# A nanobody against a cyclophilin TM1367-like protein

The target was a cyclophilin TM1367-like domain-containing protein.

Target sequence: MKLRIKSDSLRIRVGRSELERFLREGRIEDTIHFGAAPEARLTYALEASPVEAAQTQVRYSPQEVAVVLTPGQIRQWNQKEEVGVYTQVPLAPGSALEVVVEKDFACLDRDDEDNKDTFANPHTTACQAG

Starting nanobody, numbered sequentially along the chain: QVQLQESGGGLVQPGGSLRLSCAASGDNFRGYAMGWYRQAPGHQRELVAVKTGVGYIDYTESVKGRFTISRDNARKMVYLQMNSLKPEDTAVYYCNAIDLKELYTGSEDYNYWGQGTQVTVSS

This is the structural model for those sequences.
């Protein structure tokens, strides 16, 4: 699972096997370690709410960032032709965190290992970074 | 499919405690969101608590800090520990199972209910 942060913008990209696990279990996660100390880490996760009335949110703690999707968003995103979920989380009046959750599409200028768990690219142009 | 059997309901005084249990049968218990709903006479059935196999937890506001949902995936059990019970908690409590894969793929057959157990809180 890939995470990109740029200012108040958060993007997650999900491979084919990761999406299958997400739909089955309701959570996928990865952890980066910055050192030997137990607290020197960040877990980044995609999580599914089992409740239709739930709101899209980003859950934060010192060692975790989790994007929580609604059942409706997940059903729509799981459709074959859908690229991703594009939403915002309010921060302050007039300010929002941009949240993007996308399928990781195959890229013609990547090697075969980087494309191993990707989706078929719906565009004929070059791949996007990230 | 999953079948659900509740137990542990009863009569209790205000401020008392009860523990509800739900036994689930069927495969893939970890793939279900397990929950408790309640229905008082003349009211709609409402969510009380929900817990997934991967640790998602939520509670309705009126029970936060008093009720605790837990689950035992190995025994296929879900529990509701109810502390500091109030007369307003009087209801039939239902065990619920949501097949997460079916919910997220848009299937109609994702939602399963037990028969209910009565909880009565009165002096």
């Amino acid at each position: 699972m890939k995470l990109r942060i740029k200012s108040d913008s958060l993007r997650i990209r999900v491979g084919r096997s990761e999406l299958e696990r997400f739909l089955r279990e309701g959570r996928i996660e990865d952890t980066i370690h910055f050192g030997a100390a137990p607290e020197a880490r960040l877990t980044y996760a995609l999580e599914a709410s089992p409740v239709e009335a739930a709101q899209t949110q980003v859950r934060y703690s010192p060692q975790e960032v989790a994007v929580v999707l609604t059942p409706g968003q997940i059903r729509q995103w799981n459709q074959k032709e859908e690229v991703g979920v594009y939403t915002q989380v309010p921060l302050a009046p007039g300010s929002a965190l941009e949240v993007v959750v996308e399928k990781d599409f195959a890229c013609l200028d990547r090697d075969d290992e980087d494309n191993k768990d990707t989706f078929a690219n719906p565009h004929t142009t070059a791949c996007q970074a990230g | 499919q999953v079948q659900l059997q509740e137990s542990g309901g009863g009569l209790v005084q205000p401020g008392g405690s009860l523990r509800l249990s739900c036994a689930a049968s069927g495969d893939n218990f970890r793939g279900y969101a397990m929950g408790w709903y309640r229905q008082a006479p003349g009211h709609q059935r409402e969510l009380v608590a929900v817990k997934t196999g991967v640790g998602y937890i939520d509670y309705t506001e009126s029970v936060k800090g008093r009720f605790t949902i837990s689950r035992d995936n190995a025994r296929k059990m879900v529990y509701l520990q109810m502390n500091s019970l109030k007369p307003e908690d009087t209801a039939v409590y239902y065990c619920n199972a949501i097949d997460l894969k079916e919910l997220y793929t848009g299937s109609e057959d994702y939602n399963y209910w037990g028969q209910g157990t009565q909880v009565t809180v009165s002096s």

All structures and effects on binding described here came from computational prediction, and none was measured.

## The CDR1 and CDR2 loops

The first variant, Gly31Asn + Thr52Ser, left predicted affinity essentially unchanged. In the binder's CDR1, Gly31 had only grazed the target's Arg24, and asparagine did little more, brushing Arg24 and Glu25. In CDR2, Thr52 had rested against the target's Pro50, a contact that serine, lacking the methyl group, did not maintain. The starting design was retained.

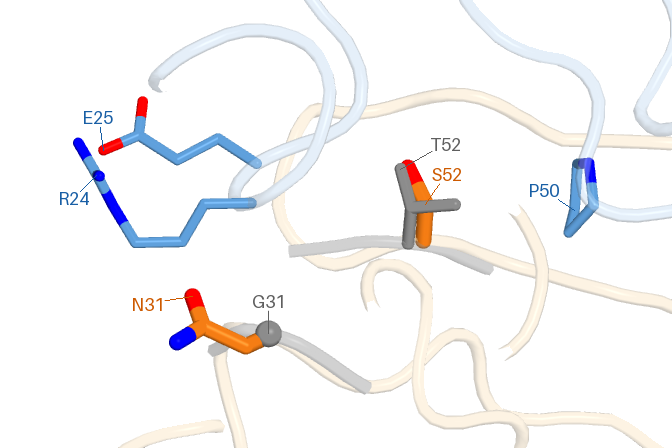
Gly31Asn + Thr52Ser near the target's Arg24, Glu25 and Pro50, with old side chains in gray, new ones in orange and target residues in blue. These views use one predicted model apiece and draw its polar contacts as dashes; the discussion ignores those that don't recur across predictions.

Gly55Ser was predicted to bind about as well as the starting design. Glycine at this CDR2 position had made no lasting contact, whereas serine formed a hydrogen bond to the target's Glu47. Meanwhile, the binder's Val50 lost contact with the target's Pro50. The gain and the loss may have canceled, or the new bond may have been worth little because water could serve the same carboxylate. Glycine stayed.

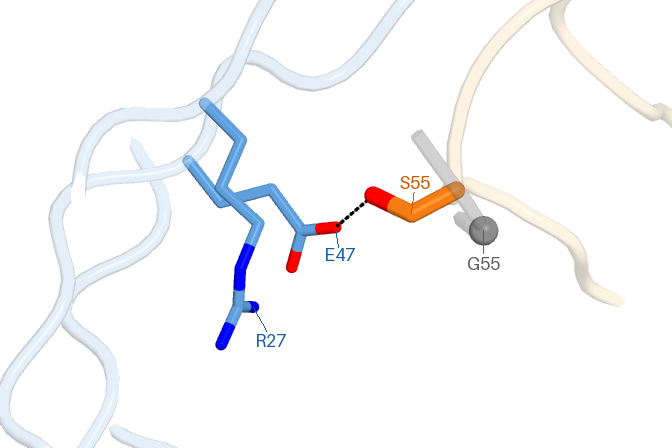
Gly55Ser with the target's Arg27 and Glu47.

With Gly31Tyr, predicted affinity increased. Where glycine had scarcely reached the target, the tyrosine lay against its Arg24 and Glu25. Both residues carry their charges at the ends of hydrocarbon stems, and an aromatic ring probably covered those stems in a way that neither glycine nor asparagine could. This variant became the best design so far.

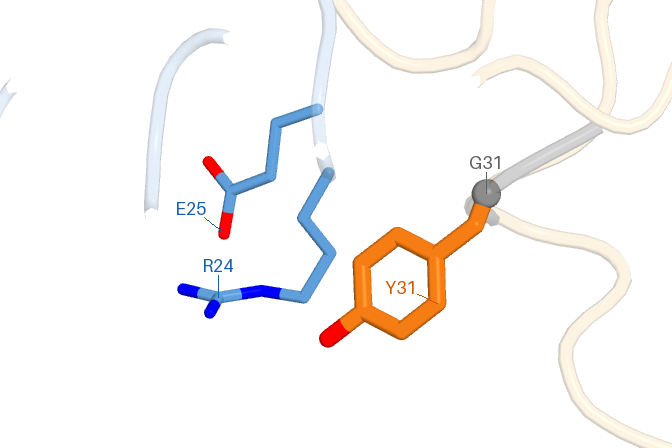
Gly31Tyr with the target's Arg24 and Glu25.

Tyr31Glu + Tyr56Glu was expected to reduce affinity greatly. The binder's Tyr31 had covered the target's Arg24 and Glu25, while Tyr56 in CDR2 had lain across the target's Glu47, Ser49 and Pro50 and hydrogen-bonded to Ser49. The variant could not be placed reliably on the target, so its contacts were unknown. Removing two rings and introducing negative charges near the target's Glu25 and Glu47 was a plausible cause, though the blame could not be divided. Both tyrosines were kept.

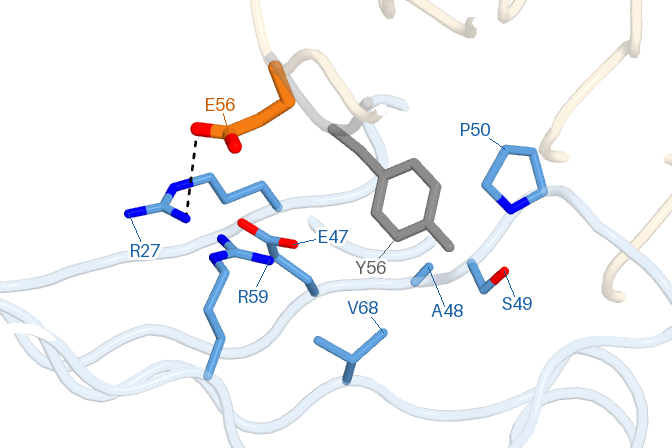
The Tyr56Glu substitution, with target residues including Glu47, Ser49 and Pro50.

## CDR3 and its neighbors

Tyr104Thr was predicted to bind worse than the best design so far. Tyr104, in the binder's CDR3, had occupied a nonpolar patch formed by the target's Leu23, Ala48, Pro71 and Ile74, and had hydrogen-bonded to the backbone of the target's Ser49. Threonine reached only Ile74. Farther away, the binder's Val54 lost contact with the target's Glu25, and Tyr56 lost its hydrogen bond to Ser49. A short, partly polar side chain apparently left too much of the patch uncovered, and it was not adopted.

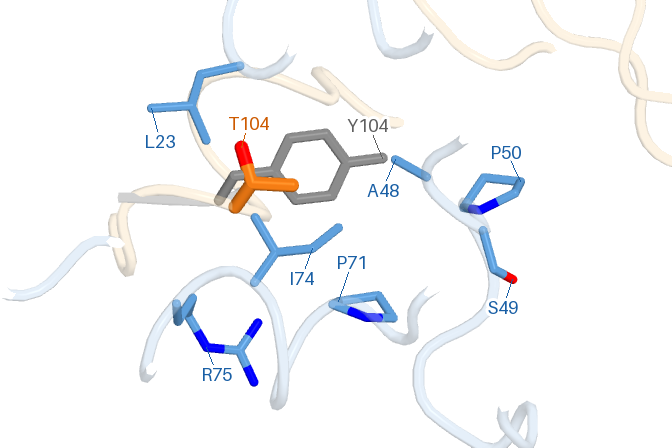
Tyr104Thr among target residues including Leu23, Ala48, Pro71 and Ile74.

Predicted affinity rose with Glu102Lys. Neither residue at this CDR3 position made a persistent contact with the target, and the binder's Leu100 actually slipped away from the target's Pro50, so the contacts did not explain the gain. Reversing the charge might have improved longer-range attraction to the target's acidic residues or altered the loop's preferred shape. Lys102 joined Tyr31 in the best design so far.

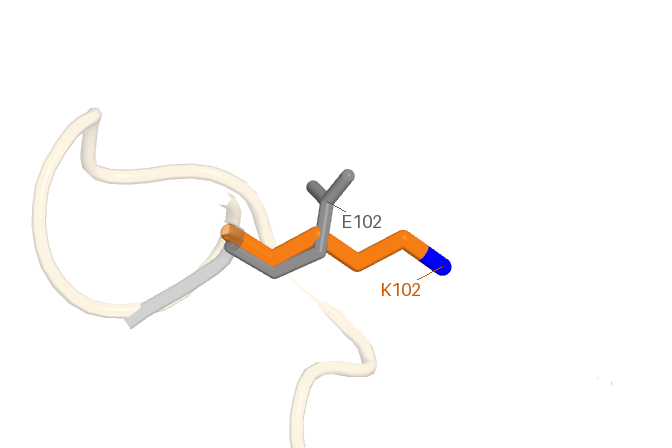
Glu102Lys, with no target residue near enough to be shown.

For Leu103Trp, predicted affinity decreased sharply. The binder's Leu103 had sat against the target's Pro50 and Pro71, with its backbone hydrogen-bonded to the target's Arg75. Tryptophan kept both prolines and extended to the target's Val51 and Glu52, and the binder's Lys101 settled against the target's Leu23, but the bond to Arg75 disappeared. The bulky indole may have displaced the loop backbone, at a cost that the extra contact could not repay. Leucine was retained.

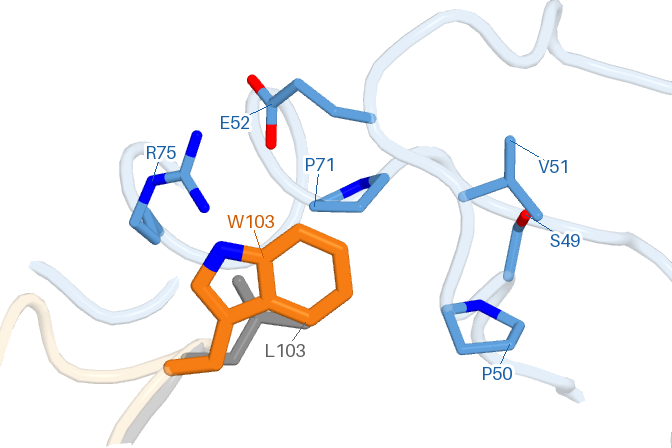
Leu103Trp with target residues including Pro50, Val51, Glu52, Pro71 and Arg75.

Val54Ile + Leu100Val was expected to reduce affinity. In CDR2, isoleucine preserved the contacts of Val54 with the target's Glu25 and Arg27 and added Gly26. In CDR3, Leu100 had lightly skirted the target's Leu23 to Gly26 stretch and Pro50, whereas the shorter valine only brushed Arg24. The binder's Tyr31 also lost contact with Glu25. Poorer coverage of this stretch could have explained the decrease, but neither substitution was tested alone, and neither was carried forward.

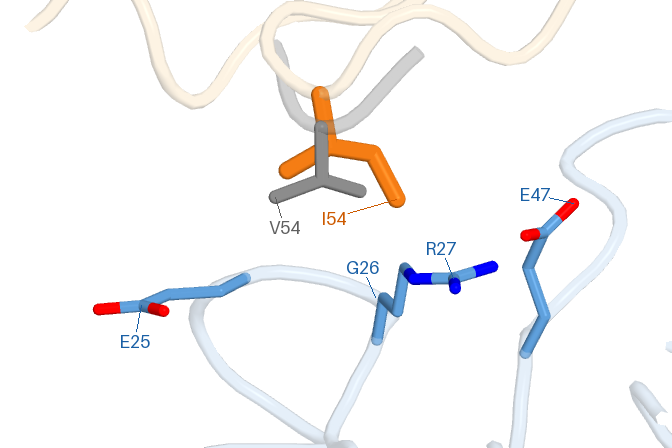
The Val54Ile substitution with the target's Glu25, Gly26, Arg27 and Glu47.

Leu103Ala + Tyr104Trp was predicted to bind far worse. Alanine kept the backbone hydrogen bond to the target's Arg75 but gave up leucine's contacts with Pro50 and Pro71. Tryptophan covered the same nonpolar patch as Tyr104 and reached the target's Gly26, without the hydrogen bond to Ser49. The binder's Ile98 and Leu100 came against the target's Pro50, while Tyr31 lost Glu25. A gap at position 103, crowding at 104, or both could have been responsible; preserving the Arg75 bond was evidently not enough. The pair was discarded.

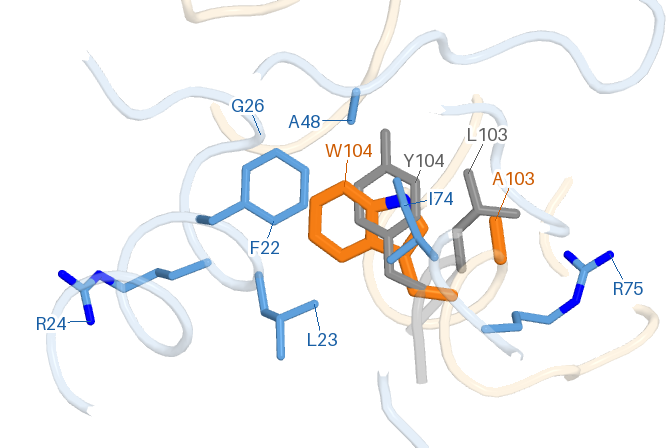
Leu103Ala + Tyr104Trp with target residues including Leu23, Gly26, Ala48, Ile74 and Arg75.

## Around the target's Pro50

Val50Thr made no appreciable difference to predicted affinity. The binder's Val50, in CDR2, had leaned on the target's Pro50, and threonine made only faint contact with Pro50 and Val51. The two side chains have nearly the same shape, with a hydroxyl in place of a methyl, and the result suggested that this contact was a minor one. Valine remained.

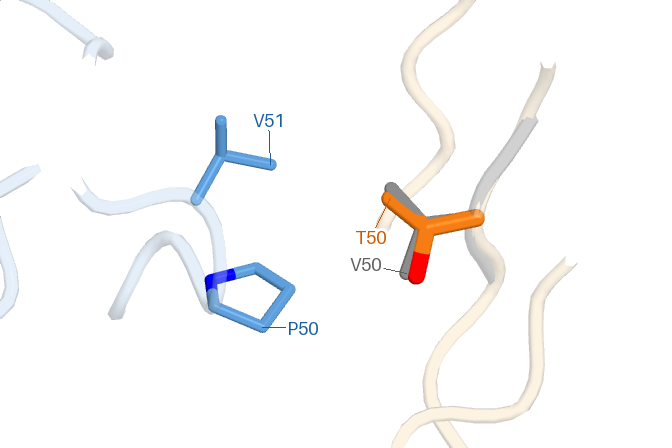
The binder's Val50Thr beside the target's Pro50 and Val51.

Ala33Tyr brought a large decrease in predicted affinity. The methyl group of Ala33, in the binder's CDR1, had lain directly against the target's Pro50. With tyrosine, no dependable arrangement of the complex emerged. The likely explanation was that the space beside the proline was too tight for a ring, in contrast to the room available at position 31. Alanine was kept.

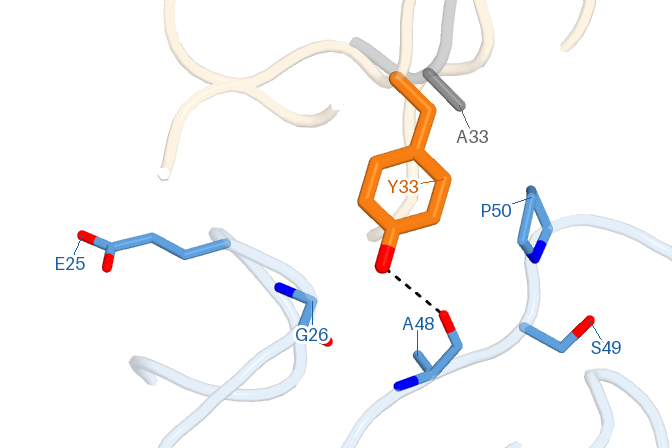
Ala33Tyr with the target's Glu25, Gly26, Ala48, Ser49 and Pro50.

With Tyr56His + Leu100Ile, predicted affinity held steady. Like the tyrosine, histidine lay against the target's Ser49 and Pro50, but it also contacted Glu47 and hydrogen-bonded to that residue instead of Ser49. Isoleucine turned the glancing contacts of Leu100 into firmer ones with the target's Arg24 and Glu25. Keeping a ring at position 56 and a similarly sized nonpolar group at 100 seemed sufficient, although opposing effects could not be excluded. The best design so far did not change.

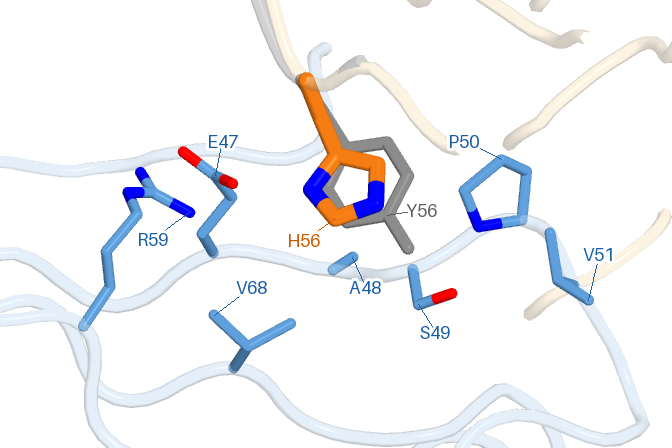
The Tyr56His substitution with target residues including Glu47, Ser49 and Pro50.

## The target's Leu23 to Glu25 stretch and the adjoining surface

Tyr31Asp + Leu100Glu was predicted to bind much worse. The binder's Tyr31 had lain against the target's Arg24 and Glu25, and Leu100 had lightly touched the same stretch. The variant yielded no trustworthy bound structure. Although Arg24 might have seemed an inviting partner for an acid, the loss of nonpolar surface and repulsion from Glu25 probably outweighed any attraction. The individual effects were unresolved, and neither substitution was retained.

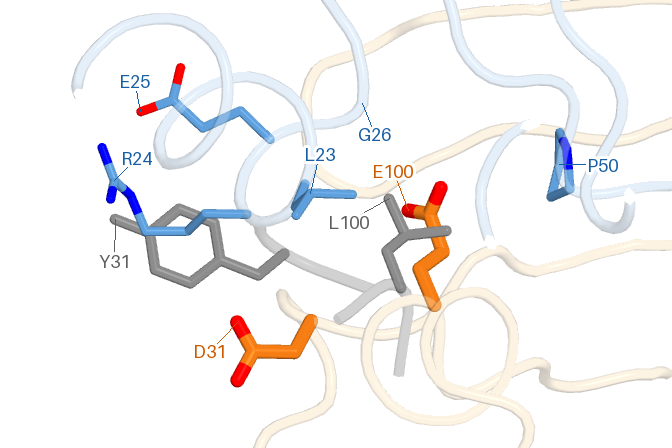
Tyr31Asp + Leu100Glu with the target's Leu23, Arg24, Glu25, Gly26 and Pro50.

Lys101Tyr + Tyr104Leu was expected to enhance affinity. The binder's Lys101 had only brushed the target's Leu23, whereas tyrosine made substantial contact with it. Leucine at 104 gave up the hydrogen bond to the Ser49 backbone but still reached the target's Leu23, Ala48, Pro71 and Ile74. That bond was therefore dispensable in this combination, and the earlier threonine had more likely suffered from poor coverage of the patch. Neither substitution could be credited separately, and both entered the best design so far.

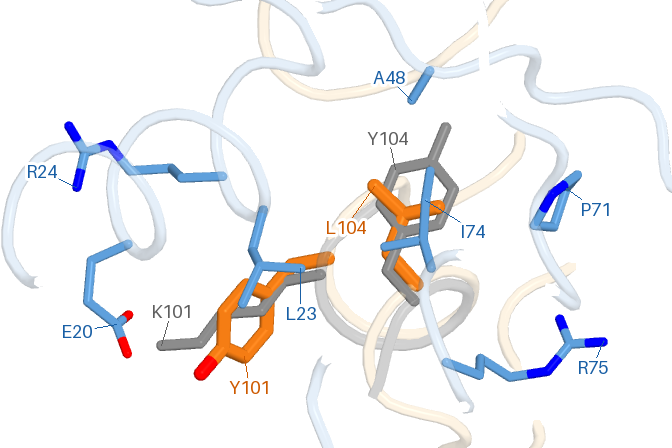
Lys101Tyr + Tyr104Leu with target residues including Leu23, Ala48, Pro71 and Ile74.

Predicted affinity was about the same with Tyr56Phe. Phenylalanine preserved the tyrosine's contacts with the target's Glu47, Ser49, Pro50 and Val68 and lost only the hydrogen bond to Ser49. Because the two differ by just a hydroxyl, the comparison suggested that the ring did the useful work, in agreement with the histidine variant. Tyr56 stayed.

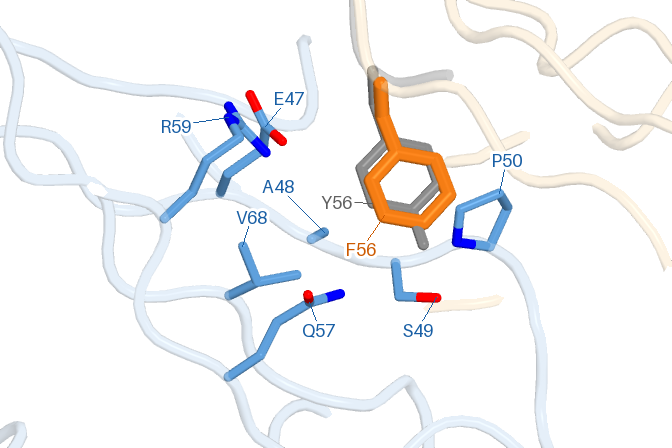
Tyr56Phe with target residues including Glu47, Ser49, Pro50 and Val68.

Leu100Asn lowered predicted affinity. In the best design so far, the binder's Leu100 had again rested against the target's Pro50. Asparagine traded that contact for a hydrogen bond to the backbone of the target's Glu25, and the binder's Tyr101 gained a backbone-to-backbone hydrogen bond with the target's Leu23. Polar groups must shed water to form such bonds, and the return apparently fell short of what the nonpolar leucine had provided. The substitution was not adopted.

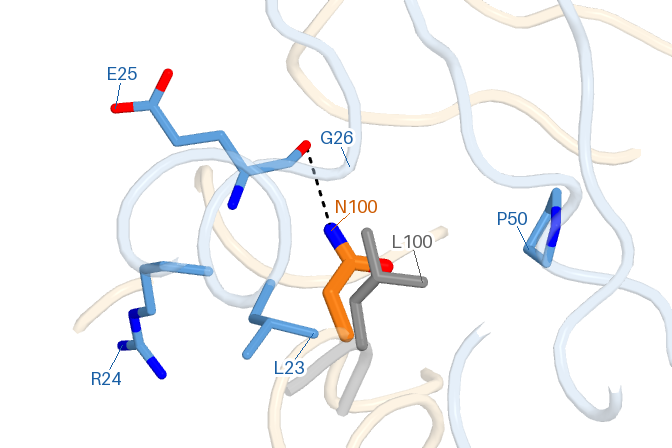
Leu100Asn with the target's Leu23, Arg24, Glu25, Gly26 and Pro50.

## What the target wants from a binder

The best design overall carried Gly31Tyr + Lys101Tyr + Glu102Lys + Tyr104Leu. It was predicted to bind far better than the starting nanobody, and its interface was modeled with confidence.

Final sequence: QVQLQESGGGLVQPGGSLRLSCAASGDNFRYYAMGWYRQAPGHQRELVAVKTGVGYIDYTESVKGRFTISRDNARKMVYLQMNSLKPEDTAVYYCNAIDLYKLLTGSEDYNYWGQGTQVTVSS

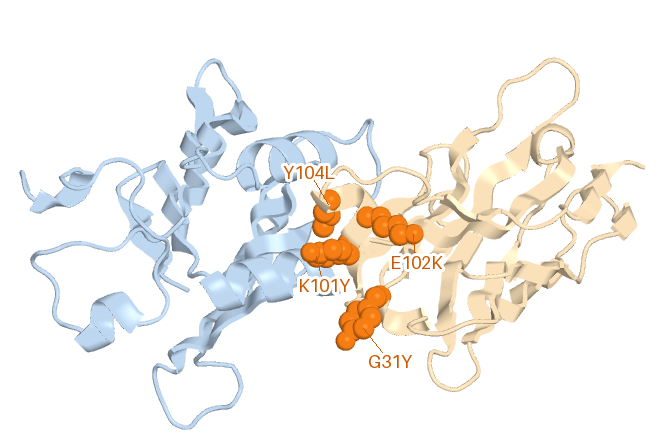
The complete final complex, with the target in pale blue, the binder in pale orange and the side chains that differ from the start as orange spheres.

The predictions favored nonpolar side chains of suitable size on two neighboring surfaces. One centered on the target's Pro50, which was surrounded by the binder's Ala33, Val50, Thr52, Tyr56, Leu100 and Leu103, while framework Leu47 touched the target's adjacent Val51. Position 33 appeared to need a small residue, and position 56 a ring, with or without a hydroxyl. Position 100 did best with leucine or, in one paired variant, isoleucine. At 103, leucine combined contact with the target's Pro50 and Pro71 with a backbone bond to Arg75. Binder positions 50 and 52 seemed more forgiving.

The other surface was the target's patch of Leu23, Ala48, Pro71 and Ile74, where the predictions favored a side chain at binder position 104 long enough to span it, best of all leucine paired with Tyr101. Alongside, they favored tyrosine at 31 over the target's Arg24 and Glu25, with the binder's Val54 remaining against Glu25 and Arg27. Lysine was preferred to glutamate at 102 despite making no steady contact.

The predictions argued against large rings at binder positions 33 and 103, a short polar residue at 104, asparagine at 100, and the paired acidic substitutions at 31 and 56 or at 31 and 100. Extra hydrogen bonds did not by themselves raise predicted affinity, and they were a poor reason to give up a well-fitted nonpolar contact.